Binder design against the BAG domain of Schizosaccharomyces pombe BAG family molecular chaperone regulator 1A

Target sequence: EIKAIDQYVDKELSPMYDNYVNKPSNDPKQKNKQKLMISELLLQQLLKLDGVDVLGSEKLRFERKQLVSKIQKMLDHVDQTS

Starting minibinder sequence: LLAIADALEEVIKHLPPHMAFVAEQLREIIDAIRNDKGITEAEVIRRLPLIARYAEVSEQLFRIEEEERRNQ

Predicted starting complex, target first:
Amino acid sequence: EIKAIDQYVDKELSPMYDNYVNKPSNDPKQKNKQKLMISELLLQQLLKLDGVDVLGSEKLRFERKQLVSKIQKMLDHVDQTS
Amino acid sequence: LLAIADALEEVIKHLPPHMAFVAEQLREIIDAIRNDKGITEAEVIRRLPLIARYAEVSEQLFRIEEEERRNQ
Repeated sequence: EIKAIDQYVDKELSPMYDNYVNKPSNDPKQKNKQKLMISELLLQQLLKLDGVDVLGSEKLRFERKQLVSKIQKMLDHVDQTS
Repeated sequence: LLAIADALEEVIKHLPPHMAFVAEQLREIIDAIRNDKGITEAEVIRRLPLIARYAEVSEQLFRIEEEERRNQ
């Protein structure tokens, strides 16, 4: 589950994140929509990770923590780019 | 925590259909409380603001998409 979320972030969300941060639309309405779209999906992943059972595994707990931190950093950058 | 679970059940009843993921997240918390799955007050306090943040963002996006449809 954690690895599937990580792959989704890398394959689908990272391009959306990069586009918003590096090449935001010049149209303010479209820019705000871009921000909301990537923010919604990143938050959805954080909530999914909160529900992941790590089964007492230190390895899984570490992997979840790393992914949570990665996503939170992405969200912080999205907020800074506004 | 039981009073919080009761309040969250009421919130779910009033959620619009496009907030299905929000309802799912709230049900997970309710189930953990009612079935004594070891959820702490601190974990509830941490998760609820995150769920609220998601709901706010999702509602704003929904409103923008509705406006776009009406302008076509």

All structures and binding effects described here are computed, and none has been measured.

Variant 1. Arg46Tyr and Ser58Asn alter helix 3 of the starting binder, the initial baseline. Arg46 forms a salt bridge with target Asp50, and Ser58 hydrogen-bonds to target Glu40. The pair is predicted to be neutral and is not kept. Tyr46 rests against target Asp50 and hydrogen-bonds to target Gln72, while Asn58 preserves the bond to Glu40. The new contacts may offset the lost salt bridge.

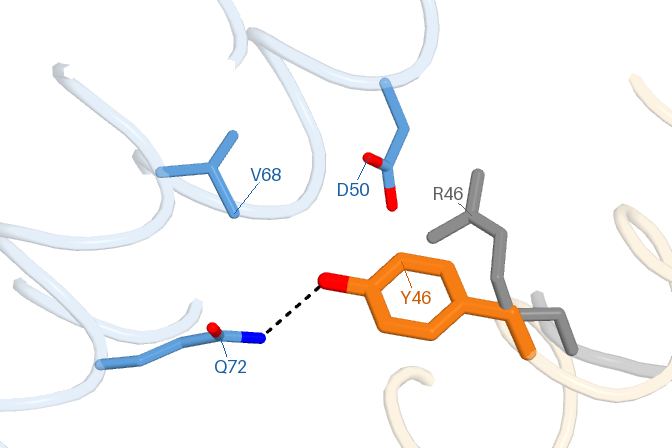
Arg46Tyr is shown with target Asp50, Val68 and Gln72, with the old side chain gray, the new one orange and target residues blue. These views use one predicted model apiece and draw its polar contacts as dashes; the text follows the consensus of the predictions, so the two can differ.

Variant 2. Ala42Glu adds a charge at a binder helix 3 position with no lasting target contact. The variant ranks level with the baseline and is set aside. Glu42 does not engage the target either, which probably explains the tolerance.

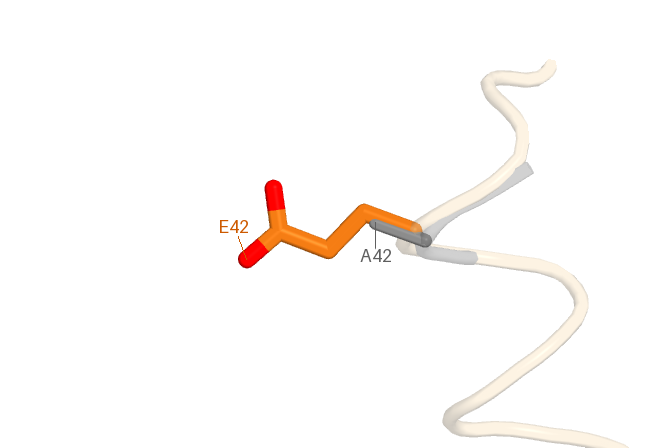
Ala42Glu is shown, with no target residue near enough to draw.

Variant 3. His18Glu replaces a binder loop residue that lies off the interface. The predicted effect is neutral, so the baseline stands. The glutamate also finds no partner, suggesting that its charge matters little here.

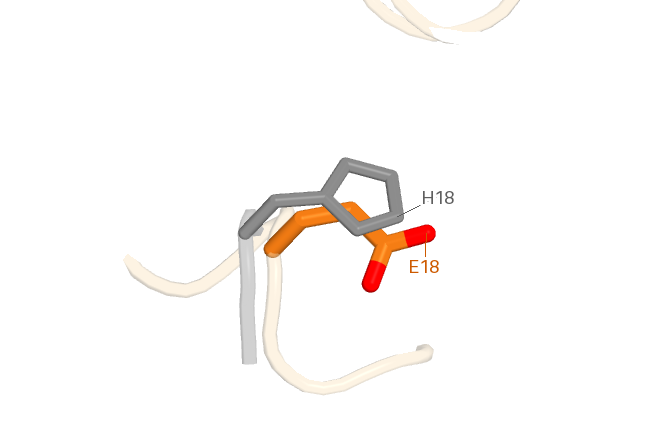
His18Glu appears without any nearby target residue.

Variant 4. Leu1Met and Met19Gly change binder loop residues with no steady target contact, while Glu28Lys changes a helix 2 residue that grazes target Gly51. Together they rank better and become the baseline. None of the new side chains holds a target contact, so contacts do not explain the gain, and no single edit can be credited.

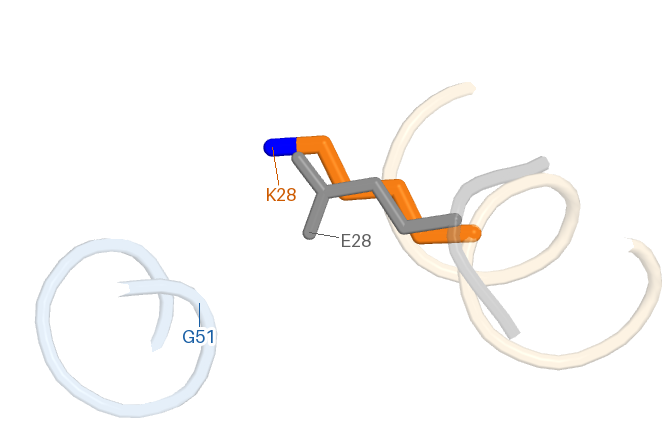
Glu28Lys is shown with target Gly51.

Variant 5. Glu56Lys and Glu65Leu remove two acidic side chains from binder helix 3, neither in regular contact with the target. The pair is predicted to be slightly beneficial and is carried forward. Lys56 stays off the interface, and Leu65 just brushes target Lys33. Meanwhile, target Glu40 trades its hydrogen bond with binder Ser58 for one with binder Tyr54. That shift or the reduced negative charge might help, but the edits' effects cannot be separated.

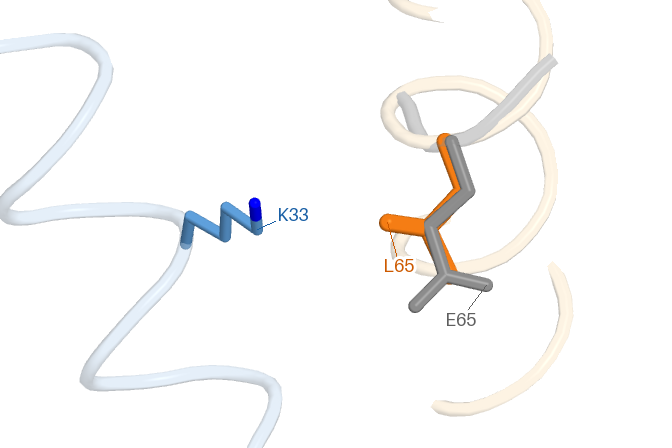
Glu65Leu is shown with target Lys33.

Variant 6. Ala7Glu falls in binder helix 1, where the alanine has no stable target contact. The ranking is essentially unchanged, and the edit is dropped. Glu7 gains no partner, and binder Ile51 loses its contact with target Leu47 at no evident cost.

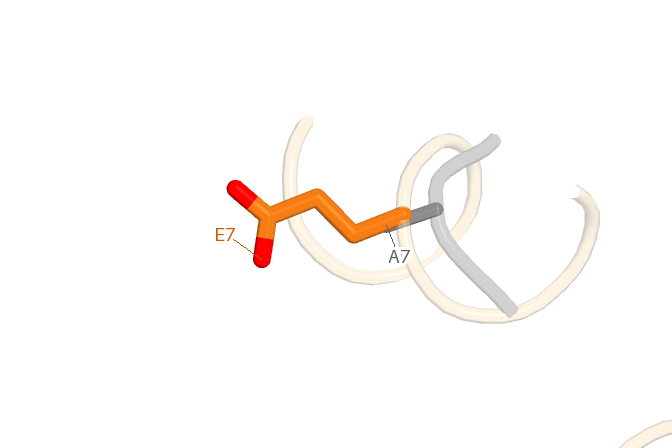
Ala7Glu is shown, with the target too distant to draw.

Variant 7. Ser58His enlarges a binder helix 3 residue that now only skims target Glu40. This variant ranks slightly better and becomes the baseline. His58 hydrogen-bonds to Glu40, plausibly because the longer side chain brings a donor within easier reach of the carboxylate.

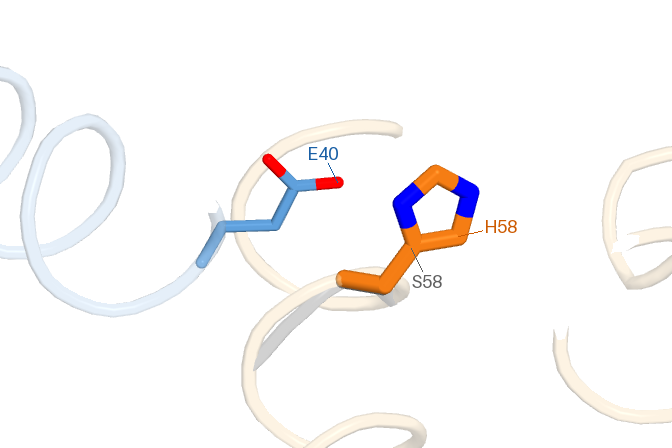
Ser58His is shown with target Glu40.

Variant 8. His58Met replaces the binder histidine that hydrogen-bonds to target Glu40. The edit is predicted to be deleterious, and His58 stays. Methionine makes only glancing contact with Glu40, and binder Arg47 comes away from target Asp50. The likely cost is placing a side chain that cannot donate a hydrogen bond beside a carboxylate.

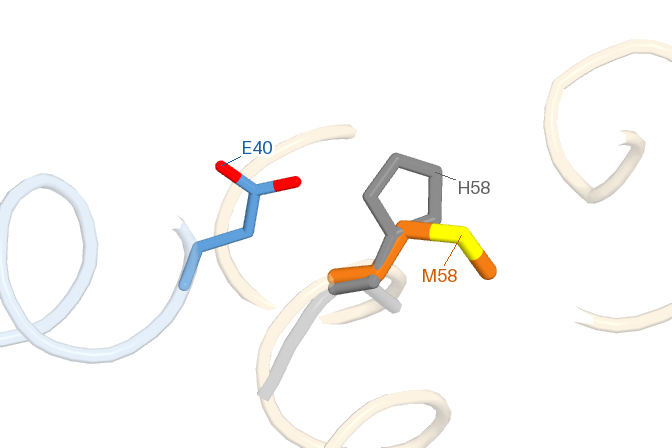
His58Met is shown with target Glu40.

Variant 9. Tyr54Asn changes a binder helix 3 residue that lies against target Glu40, Leu43, Gln44 and Leu47 and hydrogen-bonds to Glu40. It ranks far worse and is discarded. Asn54 reaches only the two leucines, and binder Leu50 loses contact with target Leu46. A small polar amide probably covers this partly hydrophobic surface much less well than a broad ring.

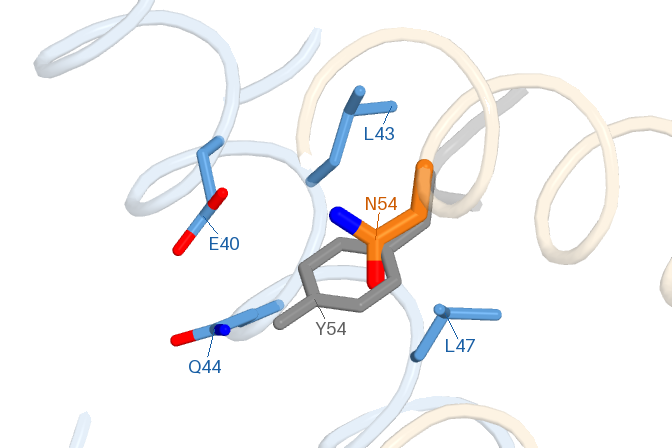
Tyr54Asn is shown with target Glu40, Leu43, Gln44 and Leu47.

Variant 10. Arg53Trp replaces a binder helix 3 arginine that leans on target Leu43 and forms a salt bridge with target Asp79. The variant ranks worse, leaving the baseline in place. Trp53 touches target Leu43 and Leu75 but cannot keep the salt bridge, and binder Leu50 separates from target Leu46 and Leu47. These losses appear to outweigh a new salt bridge from binder Arg47 to target Asp50 and a hydrogen bond from binder Tyr54 to target Gln44.

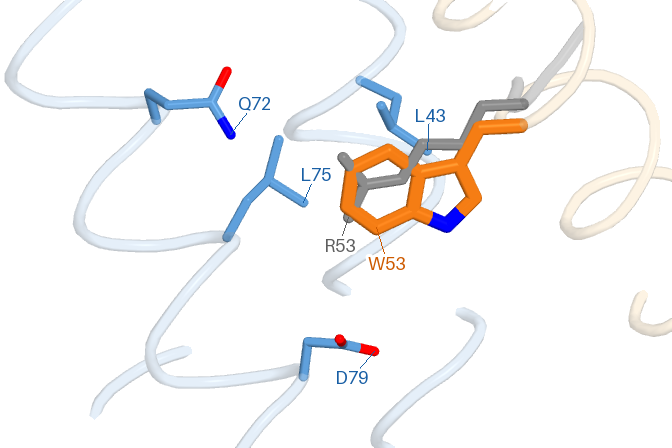
Arg53Trp is shown with target Leu43, Gln72, Leu75 and Asp79.

Variant 11. Tyr54Ile, Leu61Ile and Glu67Trp all lie in binder helix 3. Tyr54 covers target Glu40, Leu43, Gln44 and Leu47, Leu61 meets target Leu36 and Met37, and Glu67 grazes target Lys29. The combination is predicted to be strongly deleterious and is not kept. On the target, Ile54 retains only Leu43 and Gln44, Ile61 retains only Leu36, and Trp67 settles against Lys29. Binder Phe21 also loses target Gln44 and Leu47, although binder Arg46 and Arg47 gain contacts. Losing the ring at 54 is a plausible cause, given variant 9, but is not isolated here.

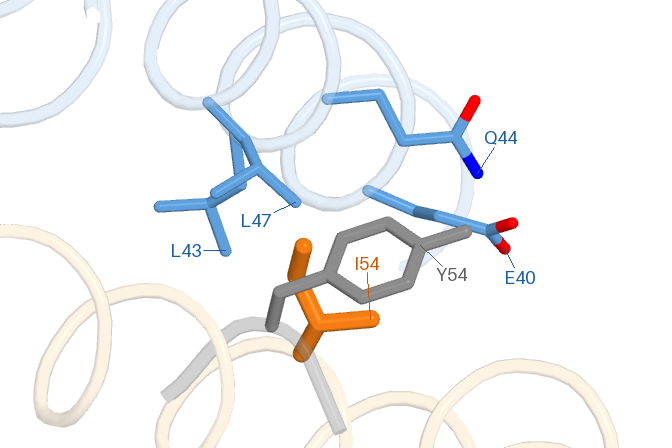
Tyr54Ile is shown with target Glu40, Leu43, Gln44 and Leu47.

Variant 12. Asp6Glu in binder helix 1 and Arg63Glu in helix 3 change residues with no persistent target contact. The pair ranks slightly worse and is dropped. Neither glutamate engages the target, so the interface offers no explanation.

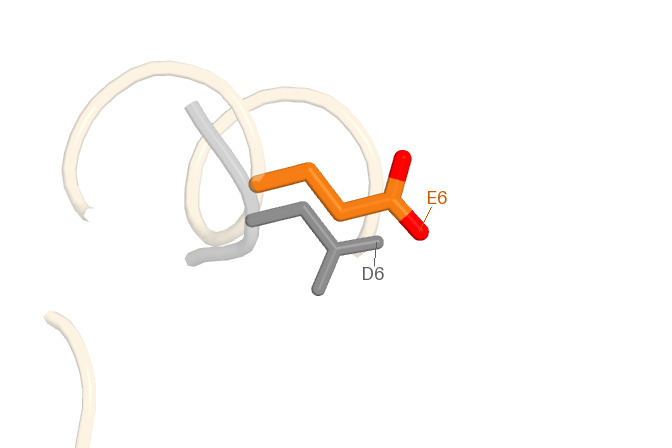
Asp6Glu is shown, with no target residue in range.

Variant 13. Tyr54Phe removes the hydroxyl through which this binder residue hydrogen-bonds to target Glu40. The edit is predicted to be neutral, and the baseline keeps tyrosine. Phe54 still covers target Glu40, Leu43, Gln44 and Leu47, and binder His58 now also presses against Glu40. Alongside the asparagine and isoleucine variants, this suggests that the ring matters much more than the hydroxyl, at least with His58 present.

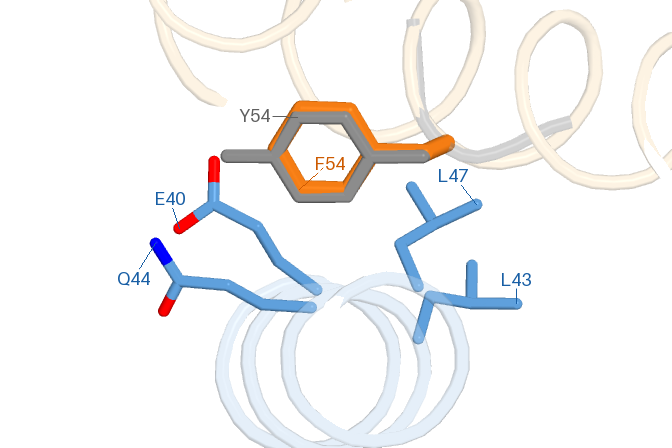
Tyr54Phe is shown with target Glu40, Leu43, Gln44 and Leu47.

Variant 14. Ala7Leu, Ala32Asp and His58Met alter binder helices 1, 2 and 3, respectively. The alanines lie off the interface, while His58 hydrogen-bonds to target Glu40. The set ranks worse and is discarded. Leu7 and Asp32 find no target partner, Met58 only brushes Glu40, and binder Arg47 again leaves target Asp50. Judging from variant 8, His58Met could account for the decline by itself.

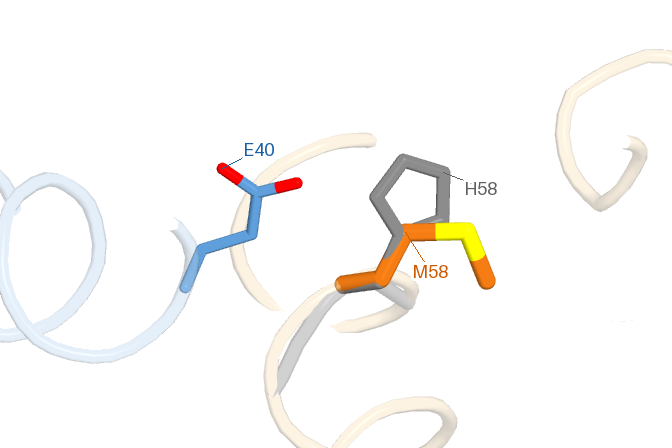
His58Met appears beside target Glu40.

Variant 15. Pro49Leu replaces a proline within binder helix 3 that has no steady target contact. Predicted to be beneficial, the edit joins the baseline. Leu49 makes no lasting contact either, so the benefit is probably indirect. Proline lacks the backbone amide hydrogen used in helical hydrogen bonds, and leucine may steady the helix that carries most of the interface.

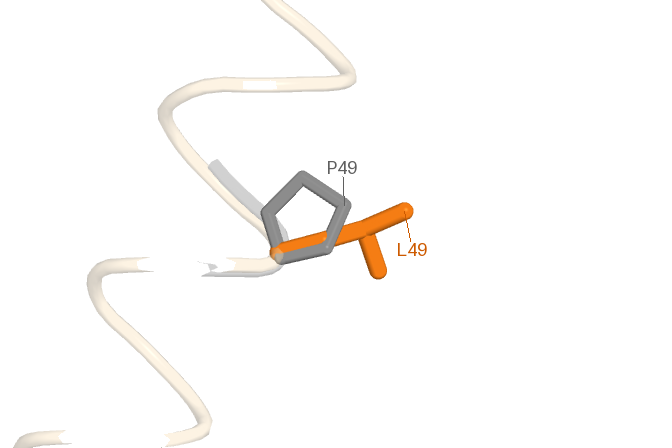
Pro49Leu is shown without any neighboring target residue.

Variant 16. Gln60Glu puts a charge on a binder helix 3 residue that rests on target Leu36. It ranks about the same and is not adopted. The similarly shaped Glu60 keeps that contact, which may explain the tolerance. Binder Phe21, Leu61 and Ile64 lose contact with target Lys48, Glu40 and Lys33, respectively, without a clear penalty.

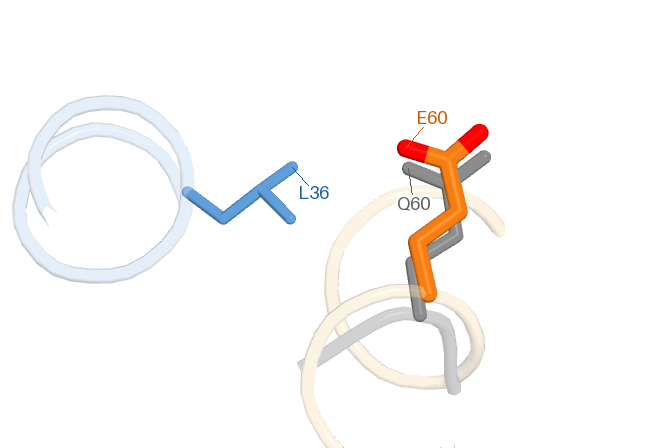
Gln60Glu is shown with target Leu36.

The best design overall is variant 15, which ranks far better than the start and has a confidently predicted interface. It carries Leu1Met, Met19Gly, Glu28Lys, Pro49Leu, Glu56Lys, Ser58His and Glu65Leu.

Final sequence: MLAIADALEEVIKHLPPHGAFVAEQLRKIIDAIRNDKGITEAEVIRRLLLIARYAKVHEQLFRILEEERRNQ

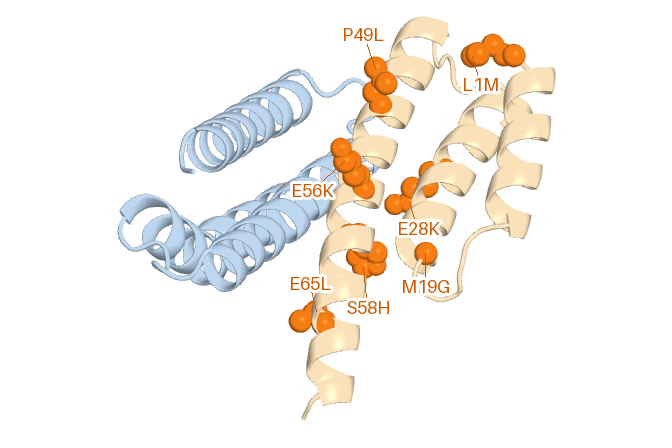
The final complex shows the target in pale blue and the binder in pale orange, with side chains that differ from the start as orange spheres.

The predictions favor a binder that lays helix 3 along target Leu36, Met37, Leu43, Leu46 and Leu47. Binder Leu50, Ile51, Val57 and Leu61 supply nonpolar cover, helped by Phe21 from helix 2, though none is tested alone. The clearest preference is for an aromatic ring at binder position 54, where tyrosine and phenylalanine rank alike.

Around that core, the predictions favor a hydrogen-bond donor such as histidine at binder position 58, facing target Glu40, and arginine at 53, pairing with target Asp79. Binder Arg46 and Glu68 form modelled salt bridges with target Asp50 and Lys33, respectively, although neither is shown to be essential. Leucine is preferred to proline at binder position 49, so residues outside the interface deserve attention too. The substitutions to avoid, on these predictions, are a smaller nonaromatic residue at 54, tryptophan at 53 and methionine at 58.